The target is RNA polymerase subunit sigma-70 from Clostridium.

Target sequence: MNDKDIIQGILRKDTSALNNLIDKYGSIIYNVIASVLNGSHENSSIDECVDDVLLCLWNNIDCFSIDKGVLKNWIIVVAKNKALTYKKKLKKDLQNVELESTQINSNENIEESYLEKDRLNEAMILLNNLDEVDKEIFKARYFEDKSISAIAKDLNLSKMAVYNRLSRGRKKLKKIISDKNIELIL

Starting minibinder sequence: MRWARRKRRVMLLIKLQEELEKRGGNGDSYKELLKKVKKRARFLFRHYPSYPNLKELFEAVVKEVLS

Predicted complex (target, then binder):
Amino acid sequence: MNDKDIIQGILRKDTSALNNLIDKYGSIIYNVIASVLNGSHENSSIDECVDDVLLCLWNNIDCFSIDKGVLKNWIIVVAKNKALTYKKKLKKDLQNVELESTQINSNENIEESYLEKDRLNEAMILLNNLDEVDKEIFKARYFEDKSISAIAKDLNLSKMAVYNRLSRGRKKLKKIISDKNIELIL
Amino acid sequence: MRWARRKRRVMLLIKLQEELEKRGGNGDSYKELLKKVKKRARFLFRHYPSYPNLKELFEAVVKEVLS
């Protein structure tokens, strides 16, 4: 089955098309994830990351355009980004144990703080594609977990203006991610 | 053999997600429920890999979480 048929089948929510994607690209997905996790992780962690990549491809195939790129390359980018997110999560868990033992030494806490800044910086880099008002709305909504009503009040905007800016901003970011073959880190 | 089992697990996770979308709609509460249900389904699939048993347990998880 060629890539166009796979994409169209997944757009129709045909699970047999996902099976065909797995048959064609499953080993590539696994190898990319295993390479990023560097073999230092349990097989169950790799399997969970593979599942999340496949679900991401299923849920977000509409972010890929066959006219703008090669499906294989996009799949590799999604797999790499999910594996990097998984690697950061696992490193955070290990640092929680180290943090308990190194709470006295502030210099060793710099690495943990730097890793949190890296995750935040990746998200903030994506937001830089929005104007400053939209950037503040997205920060308040998704990083500060404020309601649309609270955001509207804080920024002296109508709730409808906040909602519309969120809707258009999500569409713009989704297009940028698709155009650059970048998986949005969730 | 490993891929056959992985295909089955992913297909069940897709069906679970679709059922939650039908019942829960969208928003932050839906995302939280989806995380719980995926975690529970992965646990049950790991311990009960037989398709008929997993289907019954999947339906029980959906009923429990969405009730």

All structures and effects on binding described here come from computation rather than measurement.

## Mutant 1

Glu18Arg with Asp28Asn scores level with the starting design, which remains the running best. Binder position 18, in the first helix, gains a hydrogen bond to the backbone of target Lys13, and the pose shifts, to no net benefit. Position 28 stays off the interface.

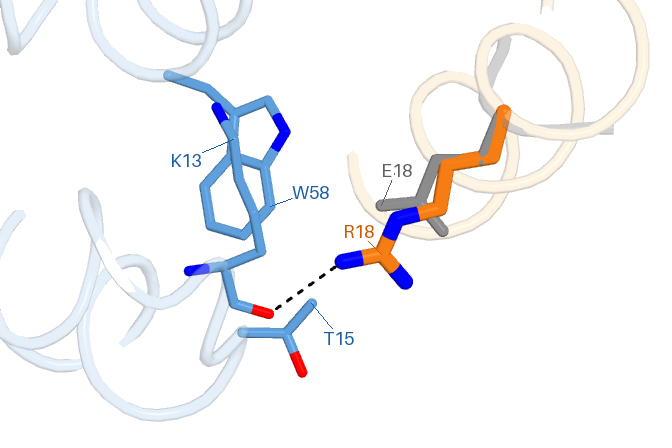
Glu18Arg near target Lys13, Thr15 and Trp58, with the old side chain gray, the new one orange and target residues blue. These views use one predicted model apiece and draw its polar contacts as dashes; the text counts only contacts that most of the models share.

## Mutant 2

Arg2Tyr with Leu13Ile scores above the start and becomes the running best. Arg2 had no steady contact, whereas tyrosine packs against target Tyr30 and Asp47 and hydrogen-bonds to the latter. Ile13 keeps leucine's contact with target Leu55. The tyrosine is the likelier contributor, though the binder also shifts and gains contacts elsewhere.

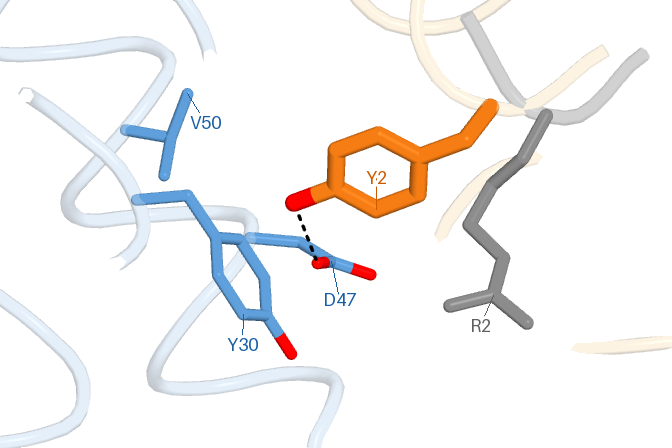
Arg2Tyr beside target Tyr30, Asp47 and Val50.

## Mutant 3

Trp3Met with Asn26Arg scores below the running best. Tryptophan spans target Ile22, Gly26, Tyr30 and Val50; methionine reaches only the first two. As the pose shifts, binder Val10 also loses target Leu18 and Leu55. Loop position 26 makes no contact, so reduced packing is the probable cost.

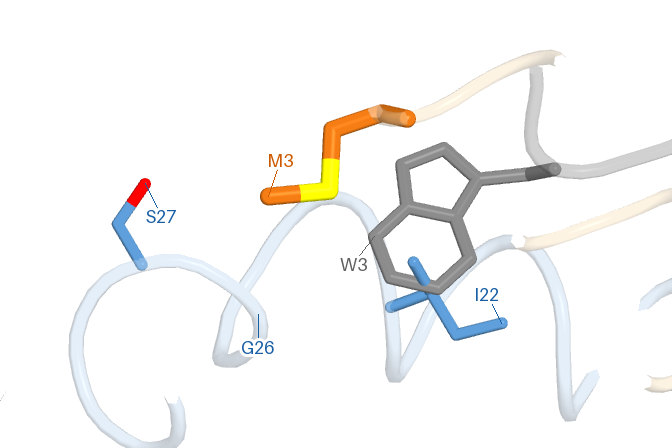
Trp3Met near target Ile22, Gly26 and Ser27, with the old binder laid onto the new pose.

## Mutant 4

Arg6Leu with Asn53Ser scores above the running best and replaces it. Position 6 trades salt bridges to target Asp47 and Asp51 for packing against Ile22, Val50 and Leu54, a greasy patch that plausibly suits leucine better. Ser53 lies in a loop without target contact. In the shifted pose, binder Arg42 pairs with target Asp51, while Trp3 leaves target Tyr30 and Val50 and meets Ser27.

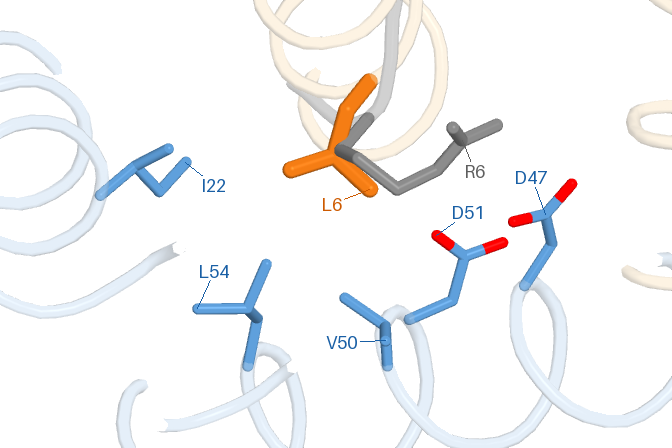
Arg6Leu among target Ile22, Asp47, Val50, Asp51 and Leu54.

## Mutant 5

With Asn26Glu and Arg42Asn, the mutant scores below the running best. Arg42, in the second helix, packs against target Glu48 and forms salt bridges with Asp51 and Asp52. Short, neutral asparagine only grazes this acidic patch, which probably explains the drop, since position 26 still touches nothing.

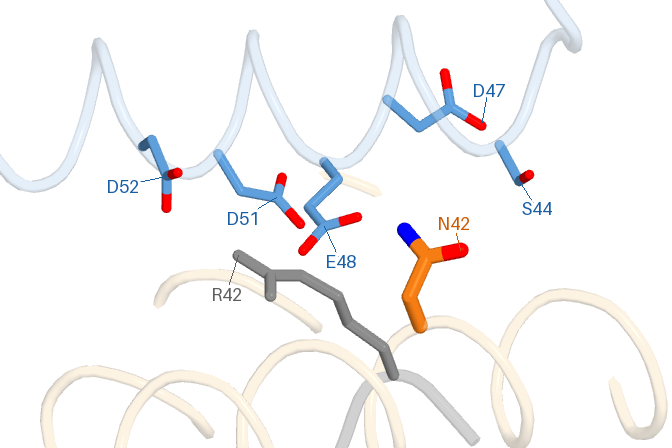
Arg42Asn facing target Glu48, Asp51 and Asp52.

## Mutant 6

Leu6Met, Lys7Asn, Val10Asn and Lys38Phe together score far below the running best. No reliable pose emerges, so the new contacts are unknown. The edits remove the charges that paired Lys7 with target Asp23 and Lys38 with target Asp52, and put a polar group where Val10 met target Leu54. Any of these could hurt.

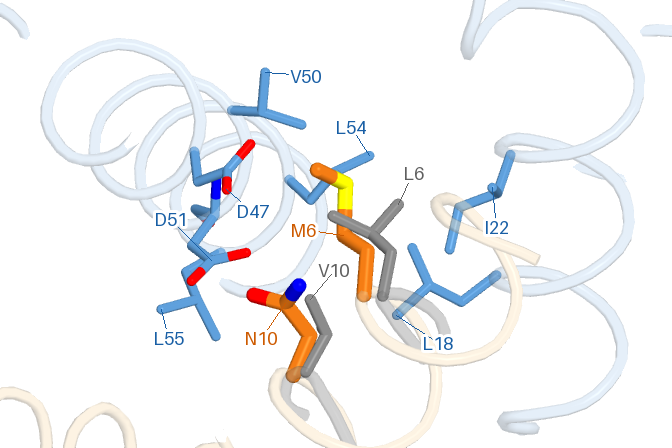
Leu6Met and Val10Asn, laid onto the earlier design's pose, near target Ile22, Val50 and Leu54.

## Mutant 7

Tyr2Lys with Lys31Gln scores about even with the running best, which stands. Position 2 gives up target Tyr30 and Asp47 for a hydrogen bond to Ser27. Meanwhile, binder Gln31 reaches target Arg141 and binder Trp3 regains Tyr30, so gains and losses may cancel.

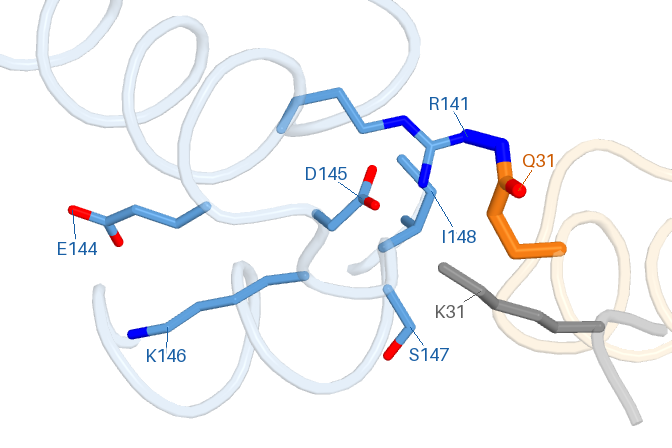
Lys31Gln near target Arg141, Glu144 and Asp145.

## Mutant 8

Leu6Arg, Arg9Pro, Ile14Phe and Arg46Gln yield a mutant that scores far below the running best, and its placement on the target is uncertain. Proline is a natural suspect: it removes Arg9's salt bridge to target Asp51 and tends to break helices. Reversing the leucine edit and crowding target Trp58 with phenylalanine may also contribute.

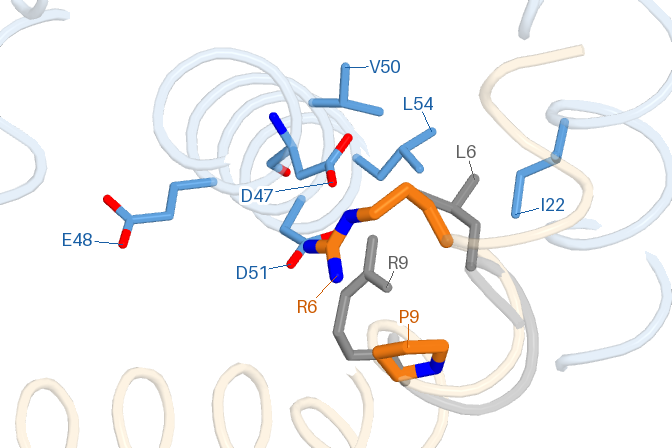
Leu6Arg and Arg9Pro, laid onto the earlier design's pose, near target Val50, Asp51 and Leu54.

## Mutant 9

Val10Ile, Asn26Lys, Leu34Phe and Glu59Asp score much the same as the running best and are not kept. Ile10 adds target Leu18 and Leu55 to valine's contacts with Asp51 and Leu54, and Phe34 also reaches Leu55. The other two positions make no contact. Why the extra packing brings no gain is unclear.

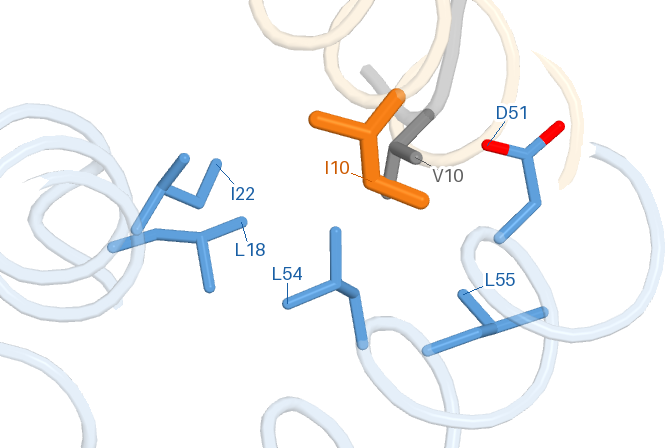
Val10Ile among target Leu18, Asp51, Leu54 and Leu55.

## Mutant 10

Ile14Val with Arg42Met scores below the running best. Valine still touches target Trp58, and methionine still packs against target Glu48, but the salt bridges to Asp51 and Asp52 vanish and the pose shifts. Length without charge seems insufficient at position 42, although the smaller valine may share the blame.

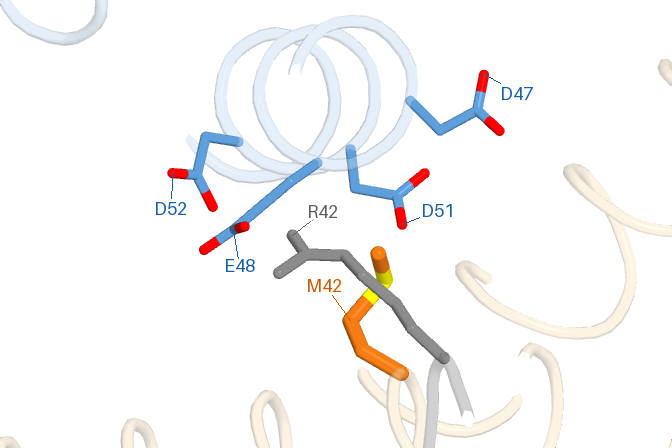
Arg42Met facing target Glu48, Asp51 and Asp52.

## Mutant 11

Val10Met, Gly25Ile, Phe43Tyr and Ser67Asn score above the running best, and all are carried forward. Only Met10 touches the target, extending valine's reach to Leu18 and Leu55. Isoleucine met the same residues without a gain, so methionine's flexibility may give a better fit, or the other edits may help indirectly. Binder Arg42 swaps its salt bridge with target Asp52 for one with Glu48, and Trp3 loses target Ile22.

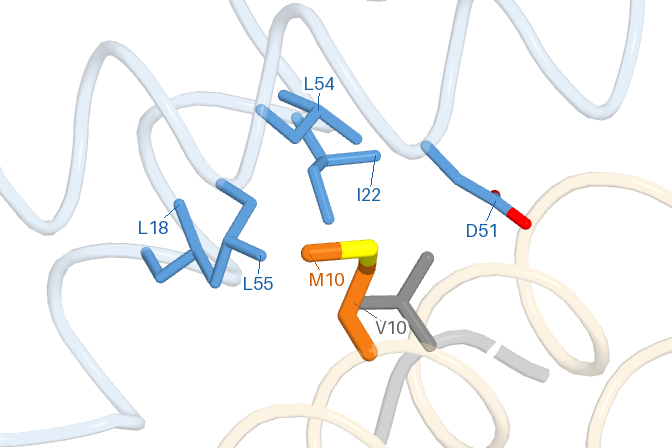
Val10Met among target Leu18, Asp51, Leu54 and Leu55.

## Mutant 12

Ile14Trp with Gly27Ile scores far below the running best. Tryptophan keeps target Trp58 and adds Lys13 and Thr15, but the binder shifts and its Arg42 loses the salt bridge to target Glu48. The large ring may displace the helix, or replacing glycine may strain the loop, which makes no contact at position 27.

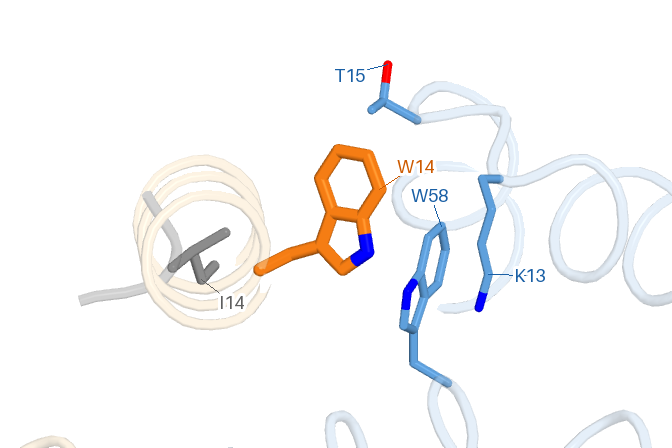
Ile14Trp near target Lys13, Thr15 and Trp58, with the old binder laid onto the new pose.

## Mutant 13

The combination of Tyr2Phe, Glu21Met, Leu34Phe and Arg42Gln scores below the running best. Lacking a hydroxyl, Phe2 loses the hydrogen bond to target Asp47 and only brushes Tyr30. Gln42 offers target Asp51 a hydrogen bond in place of arginine's salt bridges. Both losses could matter, whereas Phe34 retains target Leu55 and Met21 touches nothing.

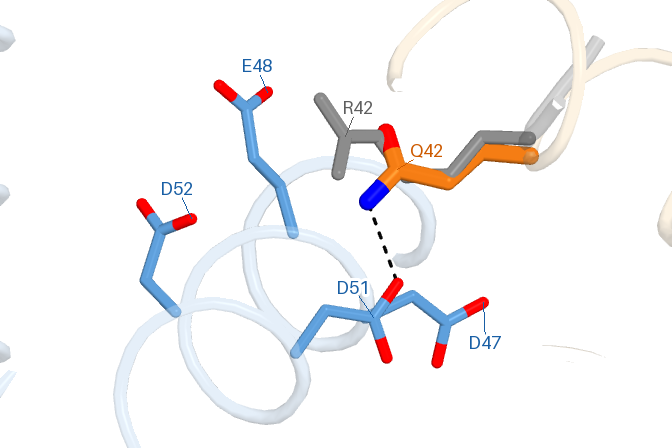
Arg42Gln facing target Glu48, Asp51 and Asp52.

## Mutant 14

Leu34His with Arg42Tyr scores far below the running best. Tyrosine packs against target Glu48 and Asp51 and hydrogen-bonds to Asp51, but cannot balance their charge. The more polar His34 also nearly loses leucine's contact with target Leu55, which may compound the damage.

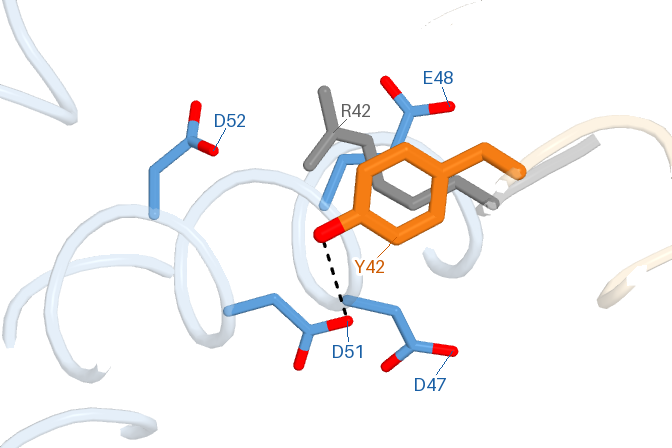
Arg42Tyr facing target Glu48, Asp51 and Asp52, with the old binder laid onto the new pose.

## Mutant 15

Met10Phe with Arg46Tyr scores below the running best. Phenylalanine keeps target Leu18, Leu54 and Leu55 but loses Asp51, perhaps because a rigid ring follows the surface less well. Position 46 loses a glancing contact with target Ser44, along with a positive charge near the acidic patch.

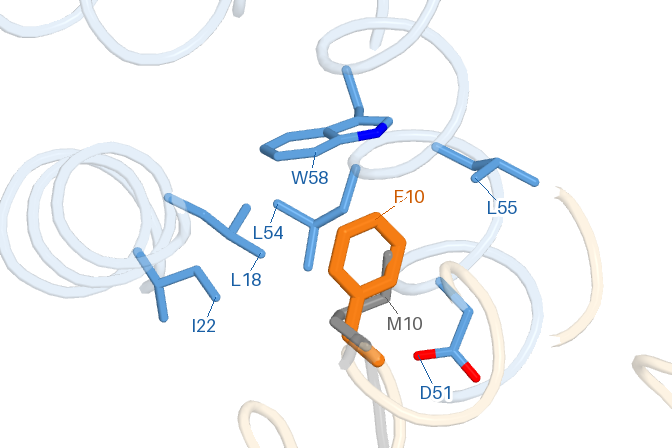
Met10Phe among target Leu18, Asp51, Leu54 and Leu55.

## Mutant 16

Trp3Met, Asn26Arg, Ser29Lys and Lys55Gln score above the running best and take its place. The first two edits fared poorly in mutant 3, but Trp3 now packs only against target Gly26 and Ser27, and methionine preserves both contacts. That may explain why the swap is now tolerated. The gain itself is unexplained, since the other three positions do not touch the target.

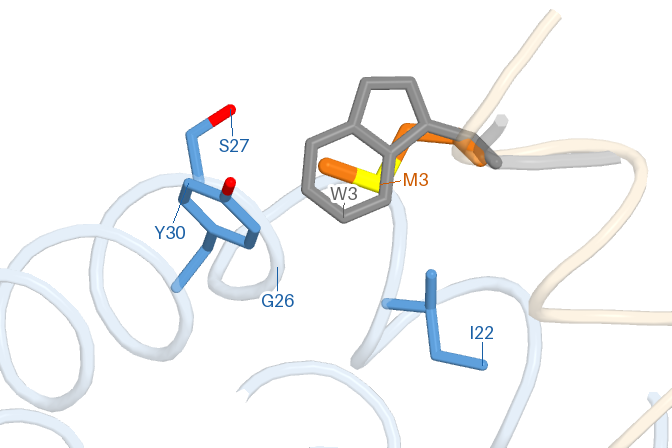
Trp3Met near target Ile22, Gly26, Ser27 and Tyr30.

## What the predictions favor

Mutant 16 is the best design overall. It scores far above the start and has a confidently predicted interface.

Final sequence: MYMARLKRRMMLIIKLQEELEKRGIRGDKYKELLKKVKKRARYLFRHYPSYPSLQELFEAVVKEVLN

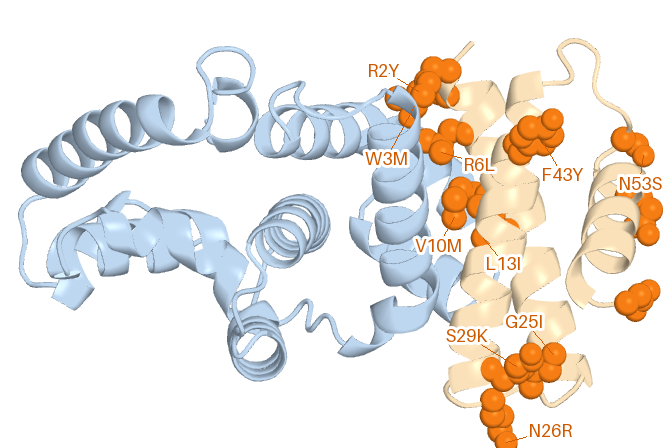
The final complex, with the target pale blue, the binder pale orange and side chains that differ from the start as orange spheres.

The predictions favor a first helix that lays aliphatic side chains on the target's nonpolar surface: Leu6 against Ile22, Val50 and Leu54, Met10 against Leu54 and Leu55, Ile13 against Leu55, and Ile14 against Trp58. At the edges, binder Tyr2 and Gln17 hydrogen-bond to target Asp47 and Asn59, and binder Met3 covers target Gly26 and Ser27. Positions 2 and 3 can tolerate other residues, depending on context.

Around this core, the models favor positive charges facing the target's acids: Lys7 to Asp23, Arg9 and Arg42 to Asp51, and Lys38 to Asp52. Arg42 has the most consistent support, since every mutant replacing it scores below its running best, though always alongside other edits.

The predictions argue, with the same caution, against neutral residues at binder position 42, aromatic rings at 10 and 14, a polar residue at 10 or 34, and proline within the first helix.